The starting design is a 66-residue minibinder that lays its third and fourth helices, and the loop between them, against the ADP-ribosylhydrolase ARH3.

Target sequence: MQDTNALRDRVKGAVLGAIIGDALGVGPHWYYEPGQVQAEFGGYVDTYVASKPGRYHEGVQPGDVSQTGQLLLLLLDSVAQQGCYSQQDYCARLDGLLDTLDGTPYSGRYTDQAMRDVWRGRKQQQQTWGEVGSYADTSEAAIRSVVLAARYASSYLEVGRTVSADTQLTHADPVMRGQTLSFATIVAAIINGEPFDEHIGTRLRELSKTGALPFTHAVLAEERQPAAAAAGQQEGGISSSSNSISNVQRPRDPTKDLFYPDGLLLPGWIIKAAQDPDVSIPPLKVPLVYGMACSIQFLLPAAYWYAAFFAGRPDHFEAAVLAAVNSGGNNMARAALTGALVGAMVGQSVIPARLVEGLVGWQQLLPLLDKLAADAFPDS

Starting binder: MDEIKKIMKKLLTDEEIKKVENRDKKGIFNVLKRLRNIAQYPEYLKYEDDFQELFHYLTKVLAELE

Folding the sequences together gives this model.
């Protein structure tokens, strides 16, 4: 049993870290050439900066968030005010945001593919929530899932239930939903004090064998009756071998195949690389190894890498999040995911005050975080 | 003799092995992407150690090329 104040500090740190990462990435967003962020901004970006003229976020105040960050803030306010996840309340808030949009990529902030699909289903086609999720493979649901991972960190079953329910509102792809759930579970594990080391995923997978972690239950059920599905349709298979690997296909049943193990195992693989002195990846080149684009499959490995590489430093949070920002590509999403991980590790109390106080609306944010943390780990 | 070569023959296509041996950056990036994707399925659990070893090796190779 850990100190309640330490648990609450990590709850707040996770959510605050995601918000700070998002806001830091708004100005220097979407520069895909190596060194381009530094060239455009005159060096290493270490604070909230304005977007350059002609960019999607032109006019967004430095320290304000992207639309993805707005989705997180709406969820935080909903959960803090309700005391729990209320899908009805959150959907009402999402409808309010959708009423300000026009279905294009640009309505003052970039509107991602998932939210454009949701807007079409809700506002043009009058479809109900639960029917409008996009097949985009992006990270918007994973970023806001930090609110639920933090609020329900004391119960992996509740993390699983609430993150799954929330993710489907905007993202329908079962592989993406599984990756989102795995990320939220890792954040919850970090809040609970699980060491962020090479074995974190294996330890969590062992918990699922006892029924303590619901989505590894789904994987174990699948092992008894394998779907024989494979990702090999896009890879071409192993041409020189007769073993079964070349015949495996990606699972096709979304009700049975939402969970898969590599979402939990991924951090361990990345931590091993990030902390091996023989694997020399300069921090600003990490996305060249794992991918620079918007897909969650590129963003998560990089976020885990930054969280692990800078571990143990007094400036762990700042070093990791700023490296994620300064490495370019979809650095806004990468920094938000990195900020959640490291914020969960170090807690709100260790996050530099200048980064908190540079956020637009920070004074109104702090009471919401206090409420979330108190609800997550109440006095007994 | 080479444990990595044995693992590559087990998990990679002949074309992928050639790209790794030729230090083709794009080819190695695509192999790493594929490994992360296919290792997530239960039928690959018996190869978990092989995937971890190969993923680590190829990450190192790609990092040296960048």
């Amino acid at each position: 049993m850990q100190d309640t104040n330490a648990l609450r500090d990590r709850v707040k740190g996770a959510v605050l870290g995601a918000i700070i990462g998002d806001a830091l990435g708004v100005g220097p967003h979407w520069y895909y050439e190596p060194g381009q962020v530094q060239a455009e901004f005159g060096g290493y970006v270490d604070t909230y900066v304005a977007s350059k003229p002609g960019r999607y976020h032109e006019g967004v105040q430095p320290g304000d968030v992207s639309q993805t960050g707005q989705l997180l803030l709406l969820l935080l306010d909903s959960v803090a005010q309700q005391g729990c996840y209320s899908q009805q309340d959150y959907c009402a808030r999402l409808d309010g945001l959708l009423d300000t949009l026009d279905g294009t990529p640009y309505s003052g902030r970039y509107t991602d593919q998932a939210m454009r699909d949701v807007w079409r289903g809700r506002k043009q086609q009058q479809q109900t929530w639960g029917e409008v999720g996009s097949y985009a493979d992006t990270s918007e649901a994973a970023i806001r899932s930090v609110v639920l991972a933090a609020r329900y960190a004391s119960s992996y079953l509740e993390v699983g239930r609430t993150v799954s329910a929330d993710t489907q509102l905007t993202h329908a792809d079962p592989v993406m939903r599984g990756q989102t759930l795995s990320f939220a579970t890792i954040v919850a594990a970090i809040i609970n004090g699980e060491p962020f080391d090479e074995h974190i995923g294996t330890r969590l997978r062992e918990l699922s064998k006892t029924g303590a972690l619901p989505f590894t239950h789904a994987v174990l059920a699948e092992e008894r009756q394998p779907a024989a599905a494979a990702a090999g349709q896009q890879e071409g298979g192993i041409s020189s071998s007769s073993n079964s690997i070349s015949n495996v296909q990606r699972p096709r049943d979304p009700t049975k195949d939402l969970f898969y193990p590599d979402g939990l195992l991924l951090p361990g693989w990345i931590i091993k690389a990030a902390q091996d002195p023989d694997v020399s990846i300069p921090p600003l080149k990490v996305p060249l190894v794992y991918g620079m684009a918007c897909s969650i499959q590129f963003l998560l490995p990089a976020a885990y890498w930054y969280a692990a590489f800078f571990a143990g430093r007094p400036d762990h949070f700042e070093a990791a999040v700023l490296a994620a920002v300064n490495s370019g590509g979809n650095n806004m999403a990468r920094a938000a995911l990195t900020g959640a991980l490291v914020g969960a590790m170090v807690g709100q109390s260790v996050i530099p005050a200048r980064l908190v106080e540079g956020l637009v609306g920070w004074q109104q944010l702090l009471p919401l975080l206090d409420k979330l943390a108190a609800d997550a780990f109440p006095d007994s | 003799m080479d444990e990595i070569k044995k693992i590559m023959k087990k998990l990679l296509t002949d074309e992928e092995i050639k790209k790794v041996e030729n230090r083709d950056k794009k080819g190695i990036f695509n192999v790493l992407k594929r490994l992360r994707n296919i290792a997530q399925y239960p039928e690959y659990l018996k190869y978990e150690d092989d995937f971890q070893e190969l993923f680590h090796y190829l990450t190192k190779v790609l990092a040296e090329l960048e």

Binder helix 3 meets target Val289, Tyr290 and Phe298, while helix 4 runs from target Arg205 past Asp276 to Ile281. Both helices touch target Trp269. Every structure and outcome here reflects a model's prediction of the interface rather than a laboratory measurement. Each round mutates the binder and is compared with the best design so far.

Problem 1. What happens with Thr13Leu in a loop and Ala63Asn in helix 4?

Solution. Predicted binding is far weaker, and the starting design stays. Thr13 has no stable target contact, whereas Ala63 rests against target Ile281. A polar amide may suit that nonpolar neighbour poorly, but the variant cannot be placed reliably, and neither mutation is tested alone.

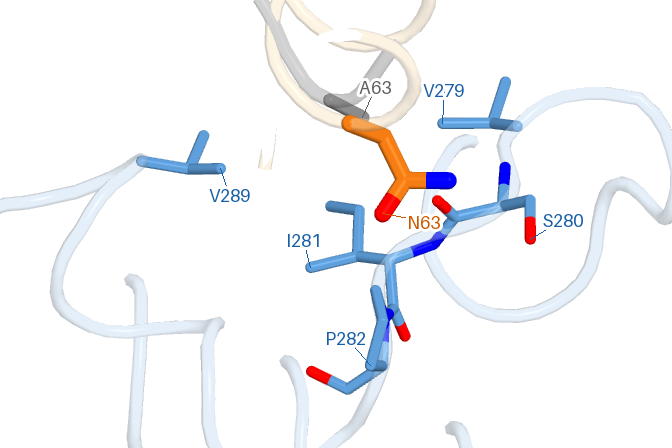
Ala63Asn, laid onto the earlier design's pose near target Ile281 and Val289, with the old side chain gray, the new one orange and target residues blue. In every panel, a dashed line is a polar contact in that particular model; the text follows the consensus of the predictions, so the two can differ.

Problem 2. How does the binder fare with Arg36Ser in helix 3 and Tyr41Trp in the following loop?

Solution. The pair is dropped, as predicted binding is much weaker. Arg36 lies against target Leu266 and Pro301 and hydrogen-bonds to the target's Tyr290 backbone; serine only grazes target Leu266 and Trp269. Tryptophan also loses Tyr41's contact with target Pro251. Serine's short reach, tryptophan's bulk or both could be responsible.

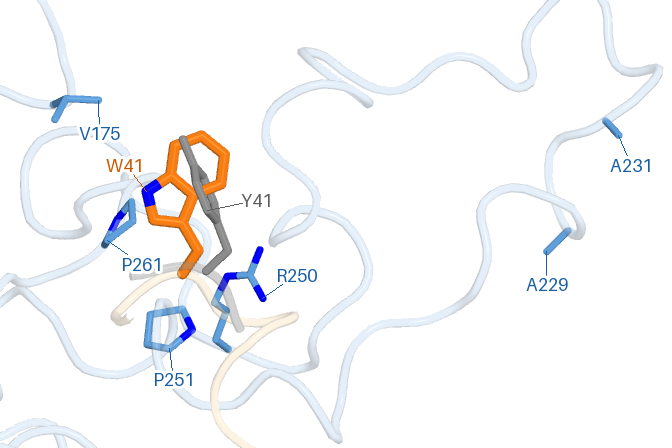
Tyr41Trp, with target Arg250, Pro251 and Pro261.

Problem 3. What does Asp14Asn do in helix 2?

Solution. Predicted binding is about the same, so Asp14 stays. Neither side chain holds a contact with the target, which probably explains why removing the charge matters little, although the binder shifts.

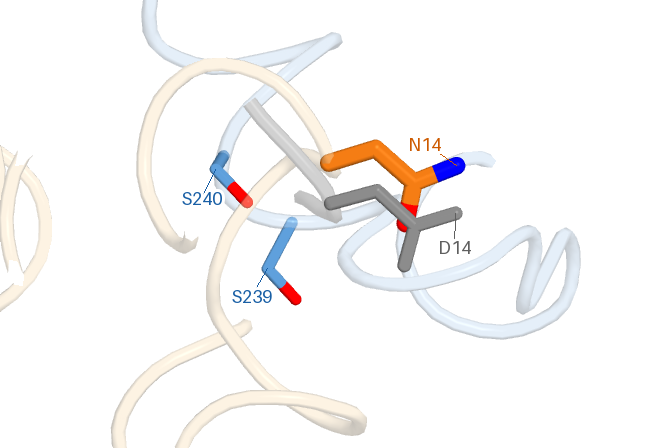
Asp14Asn, near target Ser239 and Ser240.

Problem 4. What follows from Lys33Phe in helix 3?

Solution. Predicted binding is stronger, and this becomes the best design so far. Lysine touches target Phe298, while phenylalanine lies against both that ring and target Gln297. An aromatic face plausibly covers this patch better than a flexible, charged chain. The gain comes despite a shift that breaks binder Arg36's hydrogen bond to target Tyr290.

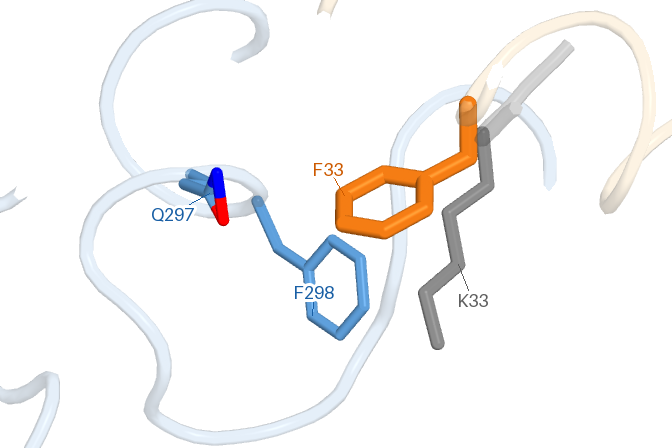
Lys33Phe, beside target Gln297 and Phe298.

Problem 5. How does Asp2Glu, in the opening loop, compare?

Solution. It leaves predicted binding essentially unchanged and is not kept. The pose moves, but neither acid settles against the target, so the extra length seems immaterial.

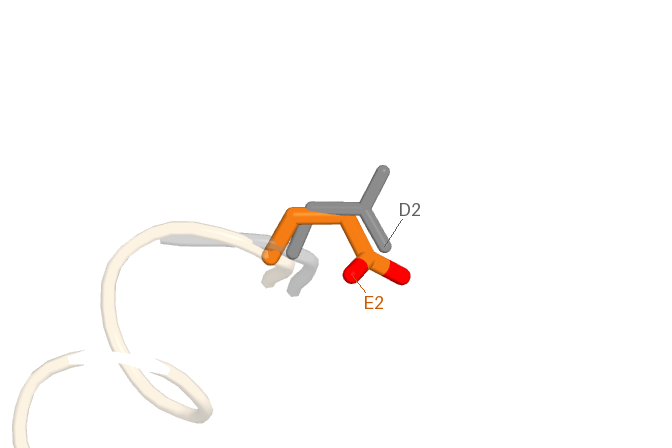
Asp2Glu, with no target residue close enough to draw.

Problem 6. Helix 3 receives Arg34Asn and Leu35Phe. What results?

Solution. Weaker predicted binding rules out the pair. Arg34 now rests on target Ser246, whereas the shorter asparagine merely brushes target Asn247. Leu35 skims target Trp269, and phenylalanine finds no lasting partner. These losses may outweigh the contacts recovered as the binder moves, including its Arg36 hydrogen bond.

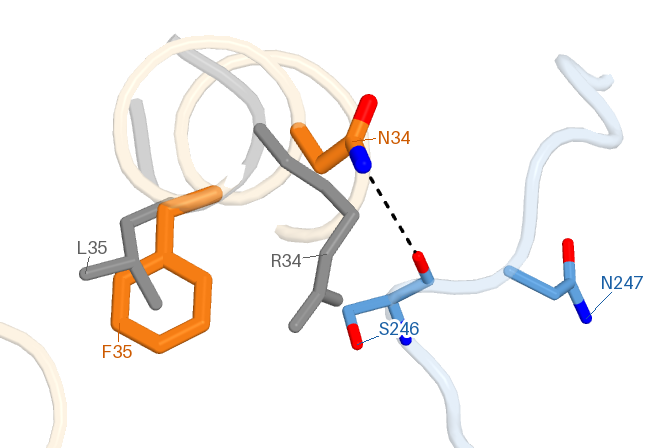
Arg34Asn and Leu35Phe, with target Ser246 and Asn247.

Problem 7. What comes of Gln52Ala in helix 4 with Glu66Ile at the C-terminus?

Solution. Both are carried forward, because predicted binding is stronger. Alanine gives up most of Gln52's contact with target Trp269. Isoleucine keeps glutamate's backbone hydrogen bond to target Lys285 and its contact with target Leu288, and also leans on the lysine. A nonpolar side chain may suit that hydrocarbon surface, but credit cannot be divided between the mutations. Elsewhere, binder Arg36 regains its hydrogen bond and binder Ile38 meets target Ile245.

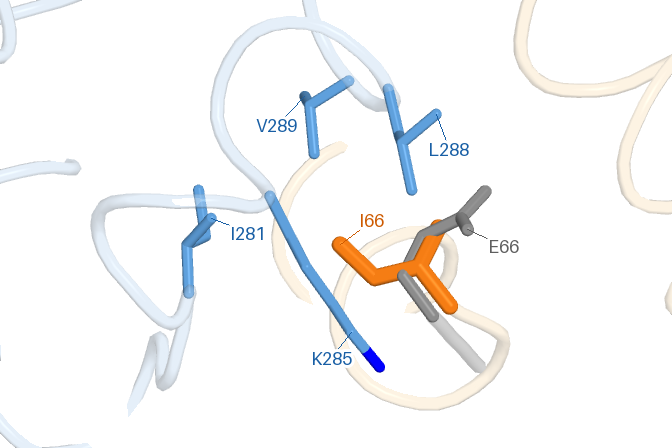
Glu66Ile, among target Ile281, Lys285, Leu288 and Val289.

Problem 8. What is the effect of Asp14Thr in helix 2 and Ala63Met in helix 4?

Solution. Binding is predicted to be weaker, and neither is retained. Threonine loses a faint contact with target Ser241. Ala63 now only grazes target Ser280 and Ile281, while methionine reaches target Ile281, Val289, Tyr290 and Trp305. The added contacts do not explain the decline. Since position 14 tolerates asparagine, one reading is that methionine's bulk pushes the binder into a poorer pose.

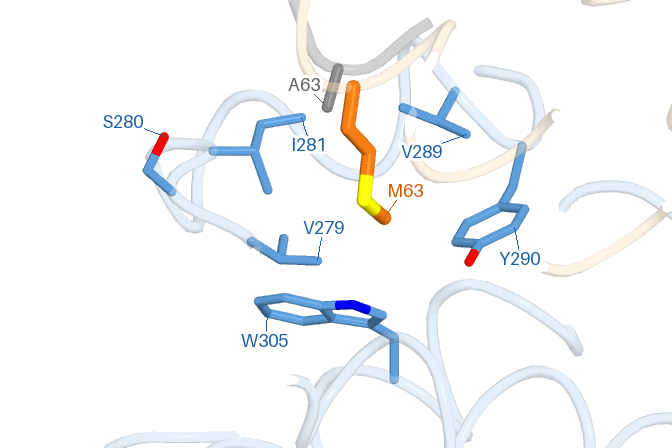
Ala63Met, with target Ile281, Val289, Tyr290 and Trp305.

Problem 9. How do His56Gln in helix 4 and the terminal Ile66Trp fare together?

Solution. They give weaker predicted binding and are set aside. His56 sits against target Lys272, Ala273 and Asp276, hydrogen-bonding to the aspartate. Glutamine keeps that bond but trades packing against target Asp276 for Val279. Tryptophan retains the backbone bond to target Lys285 without resting against it. Either altered fit could account for the result.

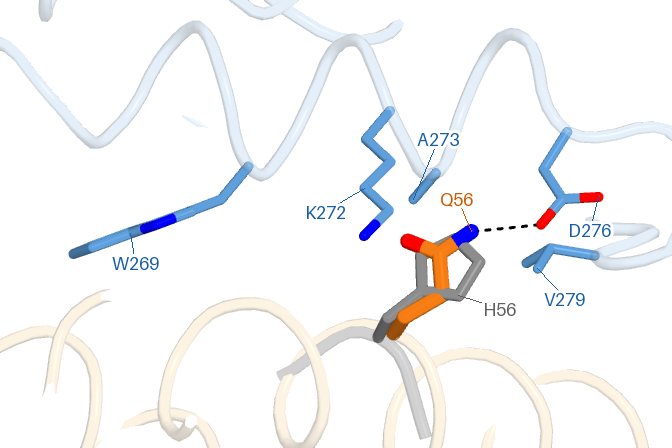
His56Gln, with target Lys272, Ala273, Asp276 and Val279.

Problem 10. What does Phe55Ile do in helix 4?

Solution. Stronger predicted binding makes this the best design so far. Both side chains contact target Trp269, but the binder resettles. Its Arg36 now meets that tryptophan and its Gln40 hydrogen-bonds to the target's Leu264 backbone, while the Arg36 hydrogen bond and Ile38 contact from round 7 disappear. The smaller, branched side chain may let its neighbours seat better.

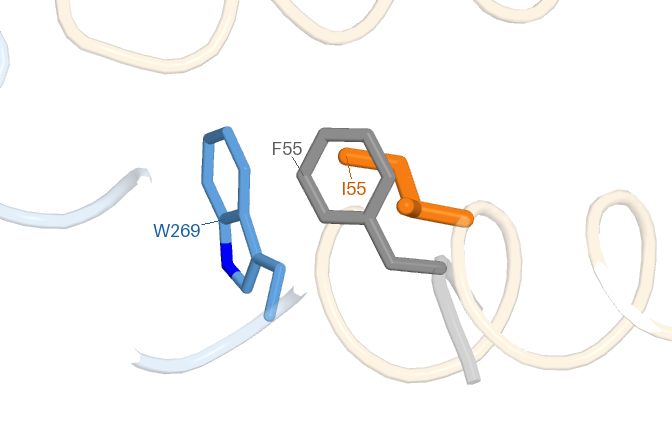
Phe55Ile, beside target Trp269.

Problem 11. What happens with Phe29Leu in helix 3 and Ile66Met at the terminus?

Solution. Predicted binding comes out weaker, so the pair is discarded. Phe29 spans target Val289, Tyr290 and Gly291, but leucine reaches only the valine. Methionine adds contact with target Val289, though the backbone bond to target Lys285 goes, as does binder Gln40's bond to target Leu264. Losing the ring's broad coverage is a plausible cause, which this pair alone cannot establish.

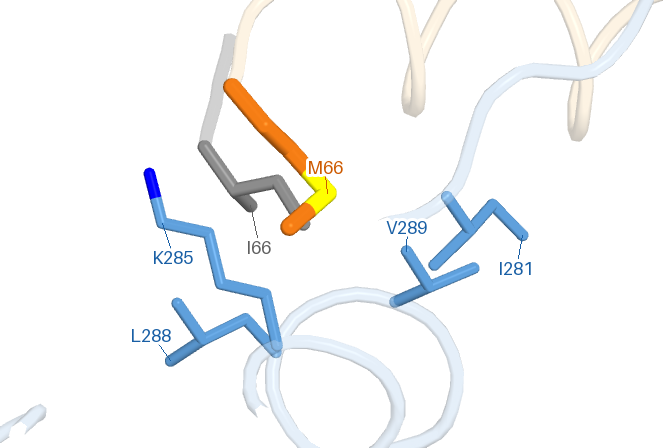
Ile66Met, with target Lys285, Leu288 and Val289.

Problem 12. Where do His56Glu and Ile66Tyr leave the design?

Solution. Its predicted binding is weaker, and His56 and Ile66 remain. Glutamate forms a salt bridge with target Lys272, but loses contact with target Ala273 and replaces the hydrogen bond to target Asp276 with a meeting of like charges. Tyrosine adds a hydrogen bond to the target's Leu288 backbone yet stops resting on target Lys285. Repulsion between the acids may outweigh the new bonds, though tyrosine could contribute.

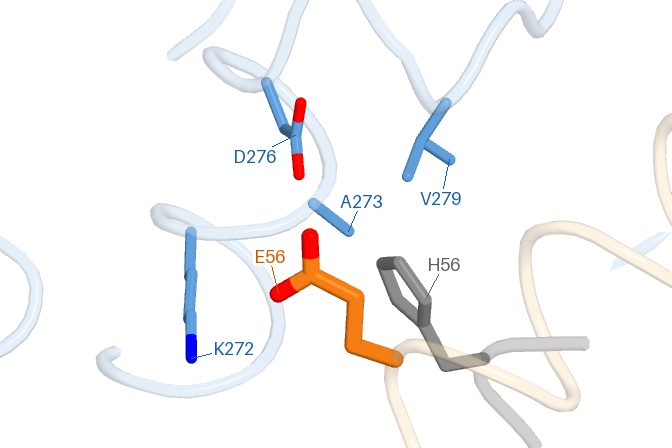
His56Glu, near target Lys272 and Asp276.

Problem 13. How does Lys60Phe in helix 4 compare?

Solution. Predicted binding holds roughly level, and lysine stays. Both side chains lie against target Asp278 and Val279, so the ring apparently offers little beyond what lysine already supplies.

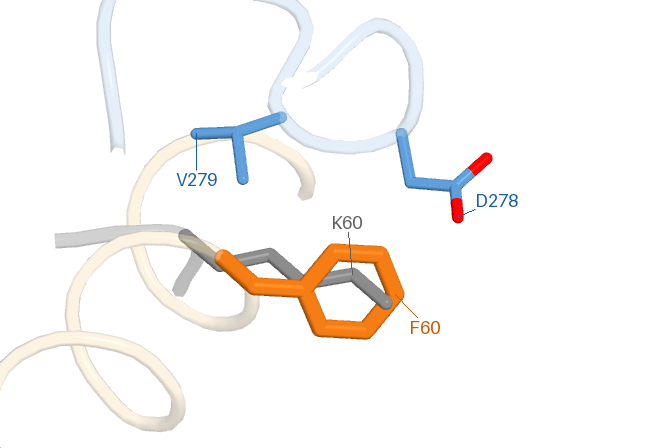
Lys60Phe, beside target Asp278 and Val279.

Problem 14. What results from Tyr44Met in the connecting loop and Glu48Arg in helix 4?

Solution. There is little difference in predicted binding, and neither is adopted. Position 44 swaps target Val248 for Ile245. Arginine keeps Glu48's contact with target Leu265 but loses its salt bridge to target Arg205. That bridge may matter little, or methionine may compensate.

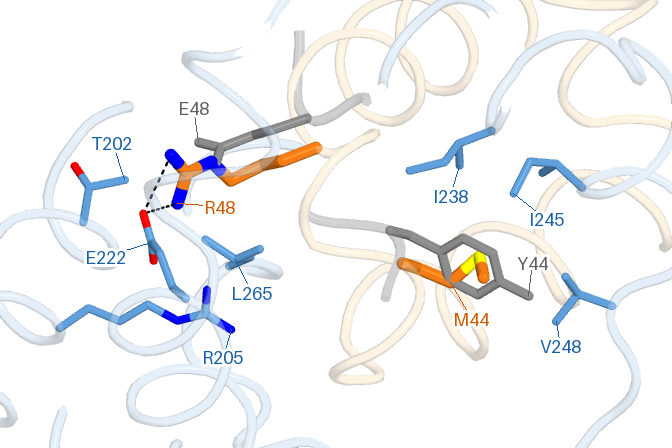
Glu48Arg and Tyr44Met, with target Arg205, Ile245, Val248 and Leu265.

Problem 15. What does Ile66Met do on its own?

Solution. Predicted binding is about the same, so isoleucine stays. Methionine keeps the contact with target Leu288, while the packing and backbone bond to target Lys285 are lost. This tolerance points to Phe29Leu as the likelier cause of the decline in round 11.

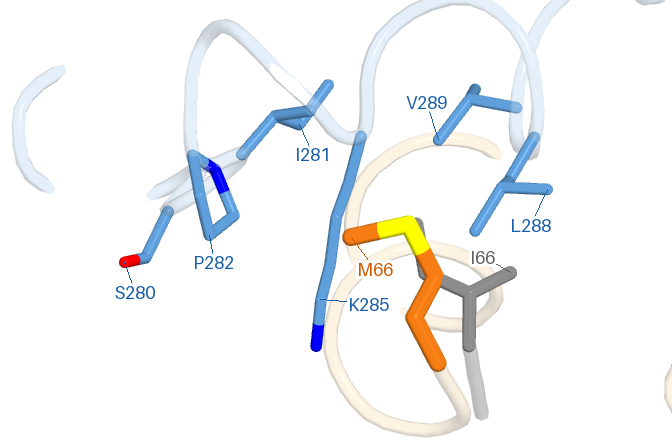
Ile66Met, near target Ile281, Lys285 and Leu288.

The best design overall comes from round 10 and carries Lys33Phe, Gln52Ala, Phe55Ile and Glu66Ile. Its predicted binding is far stronger than the starting design's, and its interface is modelled with confidence.

Final binder: MDEIKKIMKKLLTDEEIKKVENRDKKGIFNVLFRLRNIAQYPEYLKYEDDFAELIHYLTKVLAELI

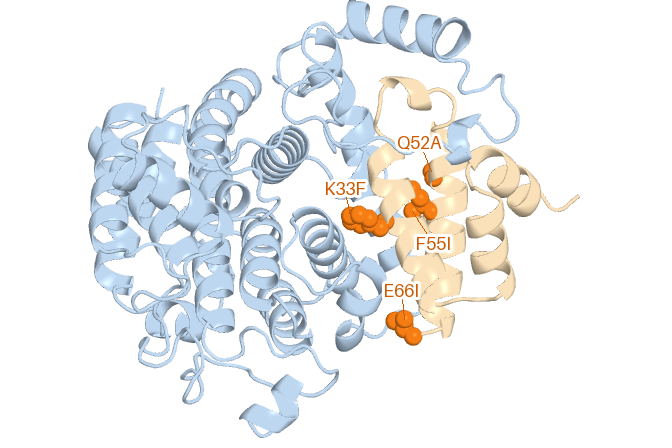
The whole final complex, with the target pale blue, the binder pale orange and the side chains that differ from the start as orange spheres.

Against ARH3, the predictions favor aromatic rings on binder helix 3, with Phe29 across target Val289 to Gly291 and Phe33 against target Gln297 and Phe298. Around target Trp269 they favor isoleucine over phenylalanine at binder position 55, alongside the long Arg36 and a Gln40 that bonds to nearby target backbone. Binder His56 appears to suit target Lys272 and Asp276, and a medium-sized nonpolar residue at binder position 66, isoleucine or methionine, suits target Leu288. The substitutions tried at binder positions 2 and 60 make little difference.

The cautions come from paired mutations and are less certain. In the binder, the predictions lean against shortening positions 29, 34 or 36, placing an acid at 56, replacing the small Ala63 with a polar or bulky residue, and ending the chain with a large aromatic ring.